Researcher: The target is a response regulator transcription factor from the Terrabacteria group, possibly a single domain of it: MKSADRIRVLIADDHELTRLGLQALIAGWSRFEVVGVAVNGKQAIELVRQLQPDVIVLDLQMPALDGLSAATPIKQFAPATRIIAYTSVADPQIEVMTQTAPIDLYCPKDISSQELIEAIETLGSLARSGQTQLIG

The starting binder is a nanobody: QLQLVESGGGLVQAGGSMRLSCAASGFISNYLMGWHRQAPGKQRELVAKILGYAFYYDDSVKGRFTISRDNTKNTVYLQMNSLKVEDTAVYYCAAGYARYDEVSEYWGQGTQVTVSS

Backbone model:
């Protein structure tokens, strides 16, 4: 019965080691299911359309800011999908300030694995409950 | 049950700075903490949120406001710089918890911020 309660996660990152690390981390929790992996923004948009994940962990710095550009179509095709921007930018306010994007949380890549897992759990649970009024 | 108390609001001239604090009655490390604001005649809107070191800012405050937390003091802050008249509102601290089918939210009573031209 755990699969019916699992938070469905999509990973989008163009770096192979990052993708493999995220898959291993997230799949290590029975609460989560990695339902797909995208290597660019175009794949991310297509997989979100097909899979309707609860959460996408989205690398903003895929080539030419491809990840950030994907956020708007993702929300259009899957309004309930929560977007975690997973970025290596030390001051993401500066980079994000140059573009308007419907990101739910920005997670620097140097946060602990536990902190990323907590973000996925929280946003995924909100997505599955339909709850948007608190922080949403 | 988690209780939240905001402080630090008041009157400030446009272009000025102000820091709001939100003291929580318990540990906040697993909570999605946020600041919302409600201007007269408008709906309450999300300003910023933080979970651990993950964060979010509304477009209207990016580059001017900074949310931060101190888990040892169970306190969340909102540093507001380059304040504008349109930032005038009651600011509310909020805490959210969501795991499986358990969803809880807690709100403070609010603190008034008035930006005068």
């Amino acid at each position: 019965m755990k699969s019916a309660d699992r938070i469905r996660v999509l990973i989008a990152d163009d770096h192979e080691l990052t993708r493999l690390g995220l898959q291993a981390l997230i799949a290590g929790w029975s609460r989560f299911e990695v339902v797909g992996v995208a290597v660019n923004g175009k794949q991310a948009i297509e997989l979100v359309r097909q899979l309707q994940p609860d959460v996408i962990v989205l690398d903003l710095q895929m080539p030419a800011l491809d990840g950030l550009s994907a956020a708007t179509p993702i929300k259009q095709f899957a309004p309930a999908t929560r977007i975690i921007a997973y970025t290596s930018v030390a001051d993401p306010q500066i980079e994000v300030m140059t573009q308007t994007a419907p990101i739910d949380l920005y997670c620097p890549k140097d946060i602990s694995s536990q902190e990323l897992i907590e973000a996925i759990e929280t946003l995924g649970s909100l997505a599955r409950s339909g709850q948007t009024q608190l922080i949403g | 049950q988690l209780q939240l108390v905001e402080s630090g609001g008041g009157l400030v001239q446009a272009g000025g700075s102000m820091r709001l604090s939100c003291a929580a009655s318990g540990f906040i490390s697993n909570y999605l903490m946020g600041w919302h604001r409600q201007a007269p005649g408008k709906q309450r809107e999300l300003v910023a949120k933080i979970l651990g070191y993950a964060f979010y800012y509304d477009d209207s405050v990016k580059g001017r406001f900074t949310i931060s937390r101190d888990n040892t003091k169970n306190t969340v802050y909102l540093q507001m710089n380059s304040l504008k008249v349109e930032d005038t509102a009651v600011y509310y601290c909020a805490a959210g918890y969501a795991r499986y089918d358990e969803v809880s939210e807690y709100w403070g009573q609010g603190t008034q911020v008035t930006v005068s031209s």

Modeller: All structures and outcomes here are computed predictions, with no confirmation by experiment.

Researcher: Numbering sequentially along each chain, the first step is L51A in the binder's CDR2. The leucine rests against target L105, A119 and T122. Does this variant lose affinity?

Modeller: Yes, predicted affinity falls sharply, and the binder has no reliable placement. Alanine is probably too short to fill the space between those residues.

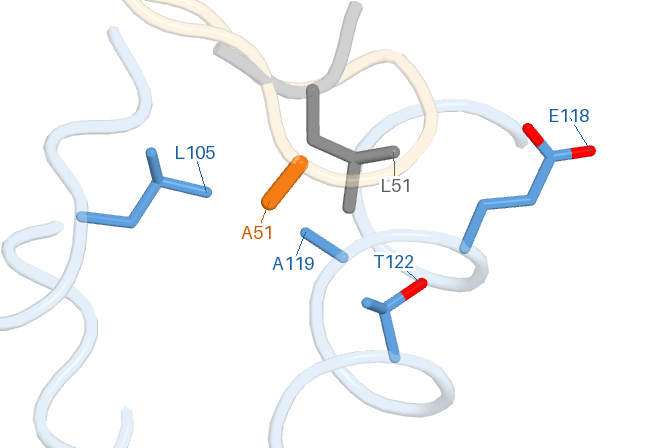
L51A near target L105, A119 and T122, with the old side chain gray, the new one orange and target residues blue. Throughout, dashed lines are the polar contacts of just the one model drawn; a bond that most other predictions lack is treated as absent in the text.

Researcher: In CDR1, L32 touches target T122 and I135. Would you keep L32W or drop it?

Modeller: Drop it; modelled binding suffers badly. No convincing complex emerges, perhaps because the broad tryptophan ring cannot fit where leucine sits.

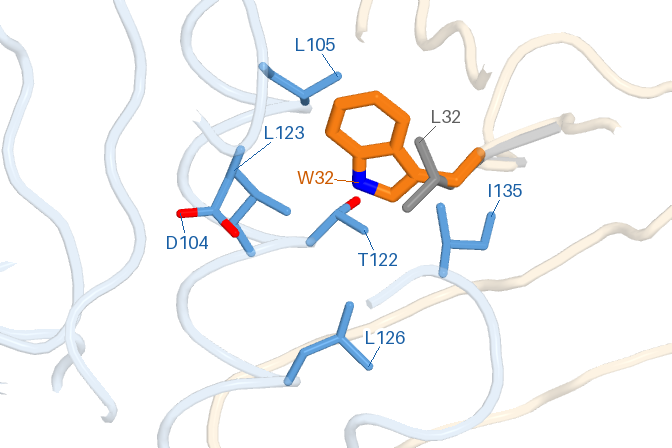
L32W overlaid on the baseline pose, near target T122, L126 and I135.

Researcher: Y100 in CDR3 lies against target R31, and its backbone hydrogen-bonds to target E121 and S125. Tell me if Y100R compromises binding.

Modeller: No, predicted binding is intact. Arginine retains those contacts, though it puts a positive charge near target R31, and binder L51 picks up target E118. The backbone bonds may matter more here than the side chain. Without a gain, the starting design remains the baseline.

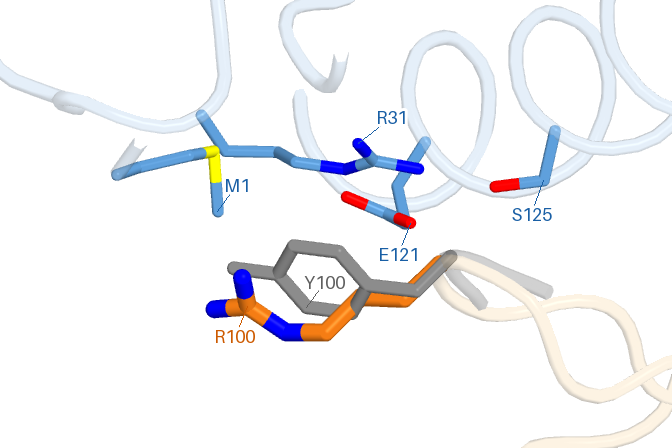
Y100R beside target R31, E121 and S125.

Researcher: A98, in the same loop, contacts target L126. Does A98V lose affinity?

Modeller: Yes, computed affinity drops. Valine reaches target T122 and S125 as well as L126, and binder A94 meets target L134. However, binder R99 loses its salt bridge to target E118 and its contact with E121, while binder L51 leaves target L105. The branched side chain seems to add packing at its neighbours' expense.

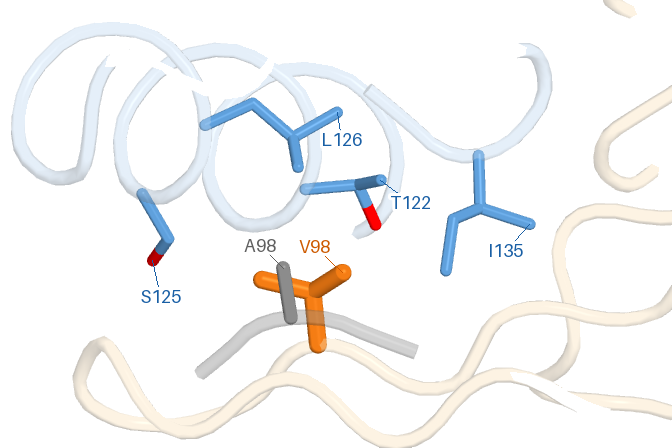
A98V among target T122, S125 and L126.

Researcher: In the baseline, binder R99 has that salt bridge to target E118 and leans on E121. Would you keep R99P?

Modeller: Drop it; binding is predicted to be far weaker, with no dependable pose. Proline has no charge to pair with glutamate and also restricts the backbone, so either effect could be responsible.

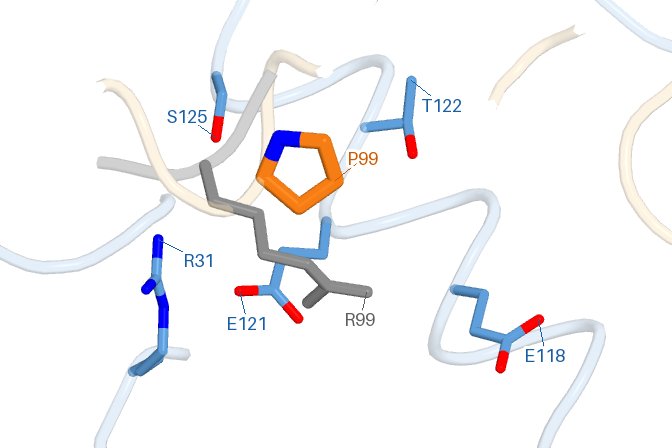
R99P facing target E118, E121 and T122.

Researcher: Back to binder Y100, with its ring on target R31 and its backbone bonded to E121 and S125. Tell me if Y100D compromises binding.

Modeller: No, modelled binding holds, and the baseline stays. Aspartate keeps the backbone bond to target S125, loses the other contacts and sits near the similarly charged E121. Tolerance of either charge suggests that this side chain contributes little.

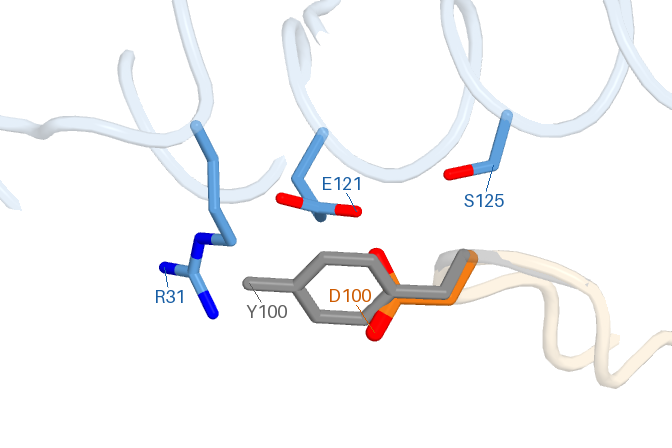
Y100D with target R31, E121 and S125.

Researcher: Y57 in CDR2 only grazes target Q93. Does Y57K lose affinity?

Modeller: Yes, a large loss is predicted, and the binder's position becomes uncertain. So faint a contact doesn't explain that. A charged side chain may be poorly suited to this spot.

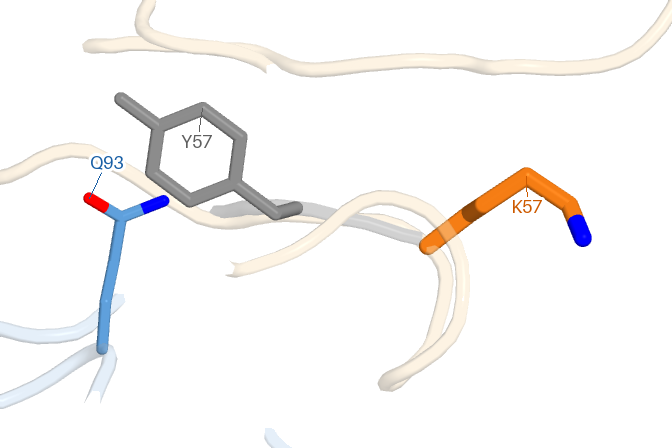
Y57K overlaid on the baseline pose, next to target Q93.

Researcher: The binder's E105, in CDR3, sits against target L134. Would you keep E105Q or drop it?

Modeller: Drop it; computed binding is much poorer, with no well-defined complex. Glutamine has nearly the same shape, so the L134 contact offers no clear explanation. The negative charge might help organize the loop.

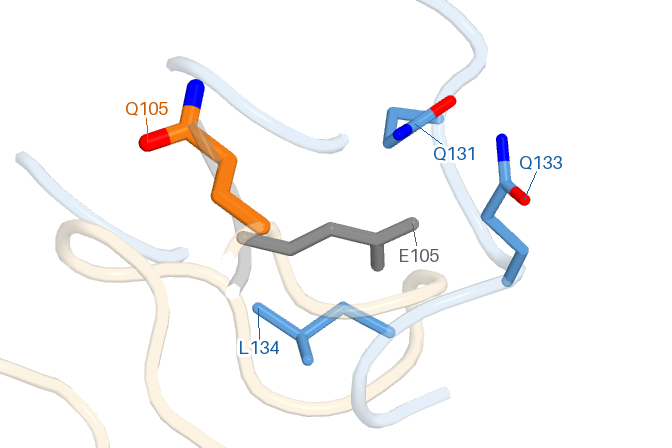
E105Q overlaid on the baseline pose, near target Q131, Q133 and L134.

Researcher: The next swap replaces the binder's alanine against target L126. Tell me if A98K compromises binding.

Modeller: Yes, predicted binding is severely compromised, and no trustworthy pose remains. Together with valine, this suggests a tight space, where burying a charge would be a further cost.

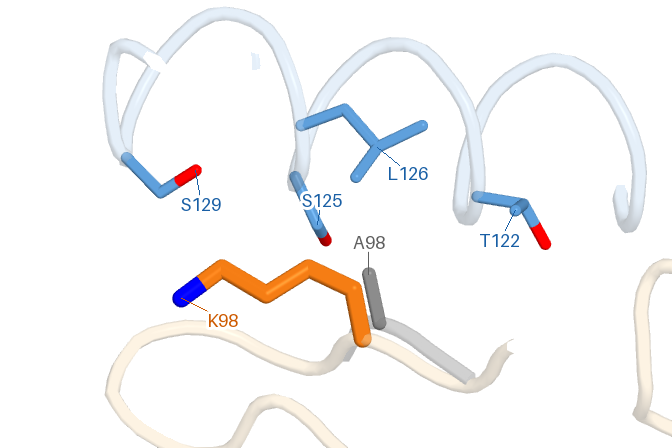
A98K near target T122, S125, L126 and S129.

Researcher: Y56 in CDR2 lightly brushes target I103, D104, L105 and Y106. Does Y56N lose affinity?

Modeller: No, it gains predicted affinity and becomes the baseline. Asparagine hydrogen-bonds to the backbone of target I103 and settles against Y106. A compact amide probably suits this exposed backbone better than a loosely placed ring.

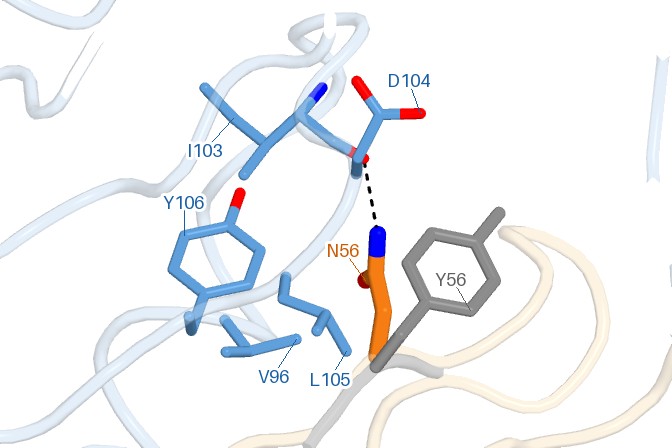
Y56N alongside target I103, D104, L105 and Y106.

Researcher: On this baseline, binder L51 still touches target L105, A119 and T122. Would you keep L51F?

Modeller: Drop it; modelled binding suffers. Phenylalanine retains target A119 and T122 and trades L105 for E118. Since alanine also does worse, the site seems to favor leucine's size and shape over either a stub or a flat ring.

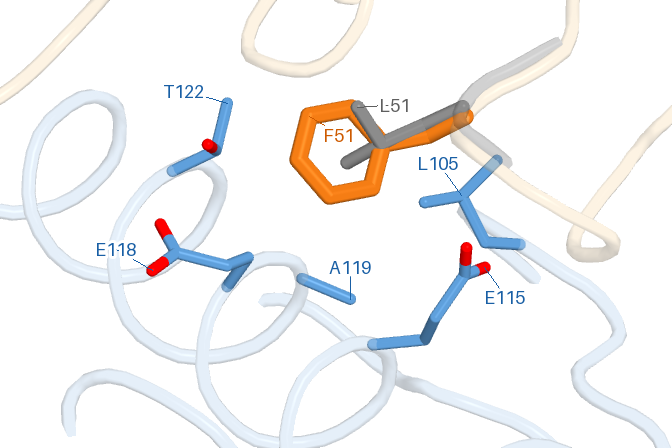
L51F among target L105, E118, A119 and T122.

Researcher: G96 in CDR3 hardly reaches target L134 and I135. Tell me if G96T compromises binding.

Modeller: It doesn't; it strengthens predicted binding, so T96 joins N56 in the baseline. Threonine only skims target L126 and L134, while binder L51 gains contact with target E118. These small changes leave the cause unclear, though replacing a flexible glycine may steady the loop.

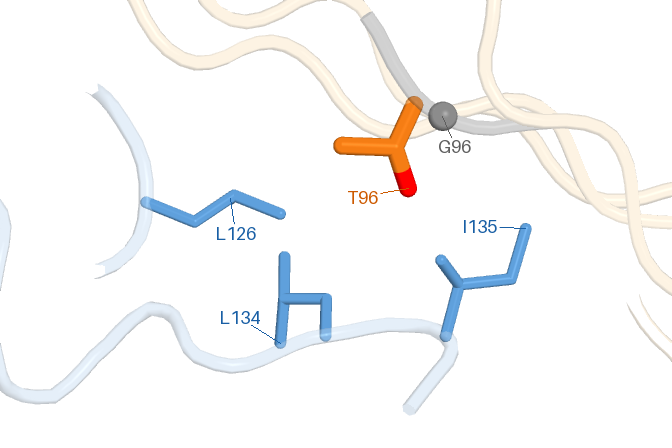
G96T near target L126, L134 and I135.

Researcher: Binder A98 now nestles against target T122 and L126. Does A98Y lose affinity?

Modeller: Yes, computed affinity falls steeply. Tyrosine touches the same target residues, and binder L51 loses target E118. As with valine and lysine, the likely problem is too much bulk against the target helix.

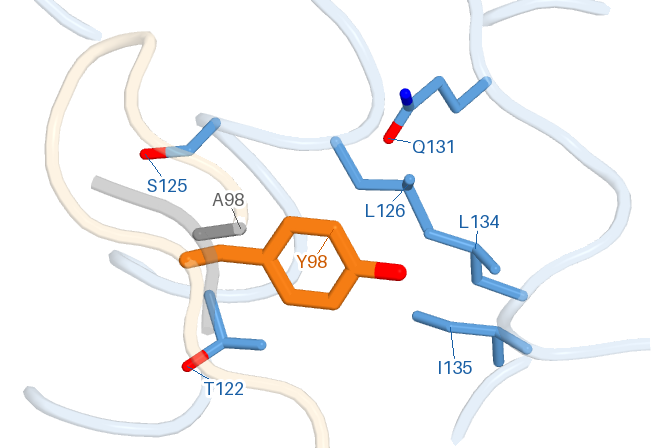
A98Y beside target T122, S125 and L126.

Researcher: Y53 in CDR2 lies on target I111 and E115, and its backbone hydrogen-bonds to E115. Would you keep Y53R or drop it?

Modeller: Keep it; modelled binding improves, and R53 enters the baseline. The bond to target E115 goes, but arginine still rests on I111 and E115 while adding a salt bridge to D110 and a hydrogen bond to that residue's backbone. Its long stem apparently preserves the packing as its positive tip engages this acidic patch.

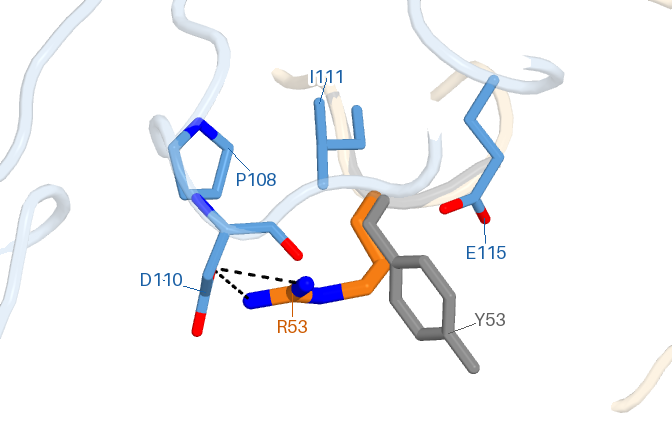
Y53R with target D110, I111 and E115.

Researcher: Next door, binder G52 makes glancing contact with target E115. Tell me if G52D compromises binding.

Modeller: No, predicted binding is about the same, so glycine stays. Aspartate presses against target E115, while binder K49 gains target I135 and binder E105 contacts target L134. The added packing may offset repulsion between the aspartate and E115.

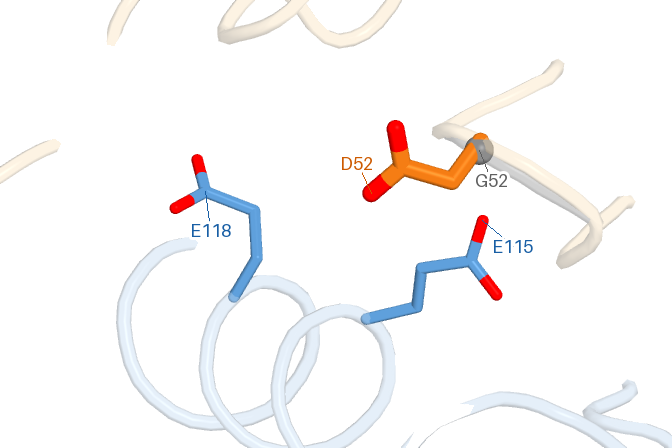
G52D near target E115 and E118.

Researcher: Binder N56 bonds to the backbone of target I103 and touches Y106. Does N56Q lose affinity?

Modeller: No, computed affinity is preserved. Glutamine keeps both contacts and adds target D104. Elsewhere, binder L32 touches target T122, and binder D101 forms a salt bridge with target R31 and a backbone hydrogen bond to S125, without net benefit. The shared amide is probably what counts, and N56 stays.

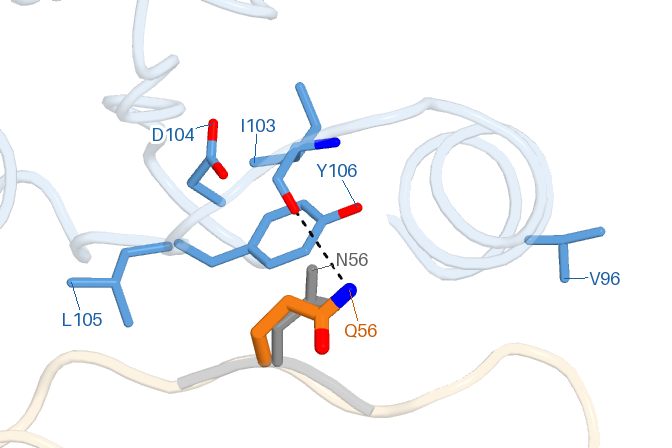
N56Q alongside target I103, D104 and Y106.

Researcher: N30 in CDR1 rests on target E118. Would you keep N30G or drop it?

Modeller: Either way; modelled binding hardly shifts, so the baseline keeps N30. Glycine scarcely reaches target E118, and binder Y57 gains a hydrogen bond to target Q93. The asparagine contact may be minor, or the new bond may compensate.

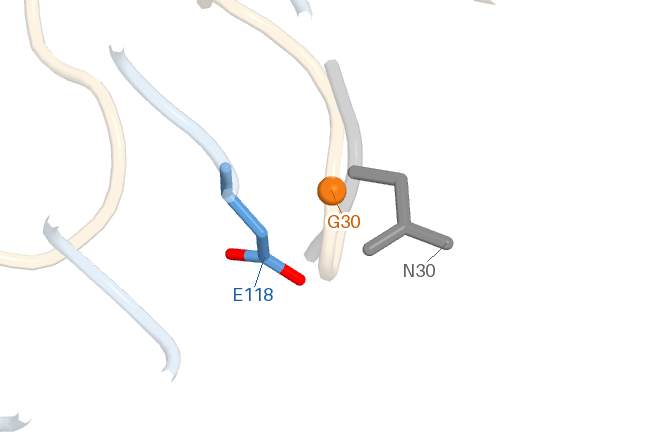
N30G next to target E118.

Researcher: In the baseline, binder Y57 has no consistent target contact. Tell me if Y57L compromises binding.

Modeller: No, predicted binding is intact but no better, so tyrosine stays. Leucine meets target M97, while binder R53 loses its packing on target E115. Given the lysine result, albeit on an earlier baseline, this position may need hydrophobic character more than a ring.

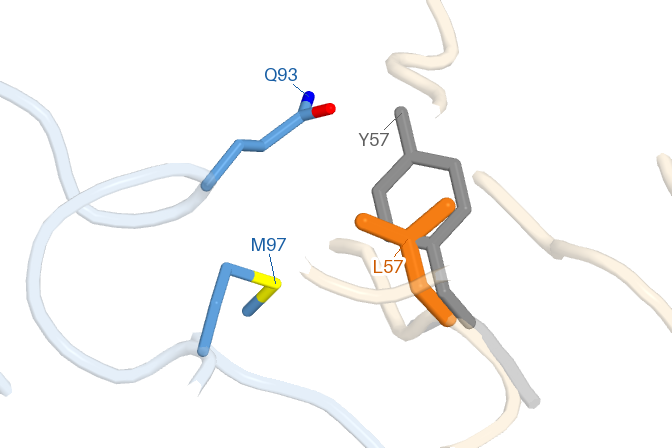
Y57L near target Q93 and M97.

Researcher: Which design comes out best overall?

Modeller: The one carrying Y53R, Y56N and G96T. It has a confidently modelled interface and is predicted to bind far better than the start: QLQLVESGGGLVQAGGSMRLSCAASGFISNYLMGWHRQAPGKQRELVAKILGRAFNYDDSVKGRFTISRDNTKNTVYLQMNSLKVEDTAVYYCAATYARYDEVSEYWGQGTQVTVSS

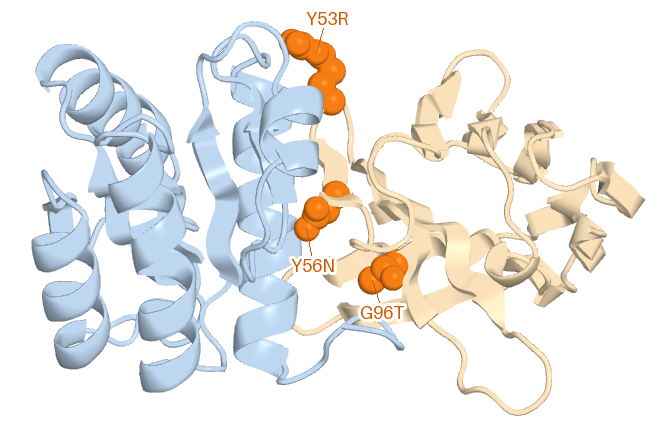
The final complex, with the target pale blue, the binder pale orange and side chains that differ from the start as orange spheres.

Researcher: What does this target want from a binder?

Modeller: The predictions favor an interface carried mainly by CDR2 and CDR3. In CDR2, they favor leucine at 51 against target A119 and T122, arginine at 53 to pair with target D110, and an amide at 56 for the backbone of target I103. Binder K49, A54 and F55 also hold the target stretch from D104 to C107, though no swap tests them.

In CDR3, they favor threonine over glycine at 96, a small alanine at 98 against target T122 and L126, and arginine at 99 for target E118. Binder positions 30, 52 and 100 tolerate the swaps tried.

They argue against extra bulk at binder position 98, alanine or phenylalanine at 51, tryptophan at 32, lysine at 57, proline at 99 and glutamine at 105. More contacts alone don't ensure better predicted binding; a side chain seems to help when it suits the local space and chemistry and leaves its neighbours' interactions in place.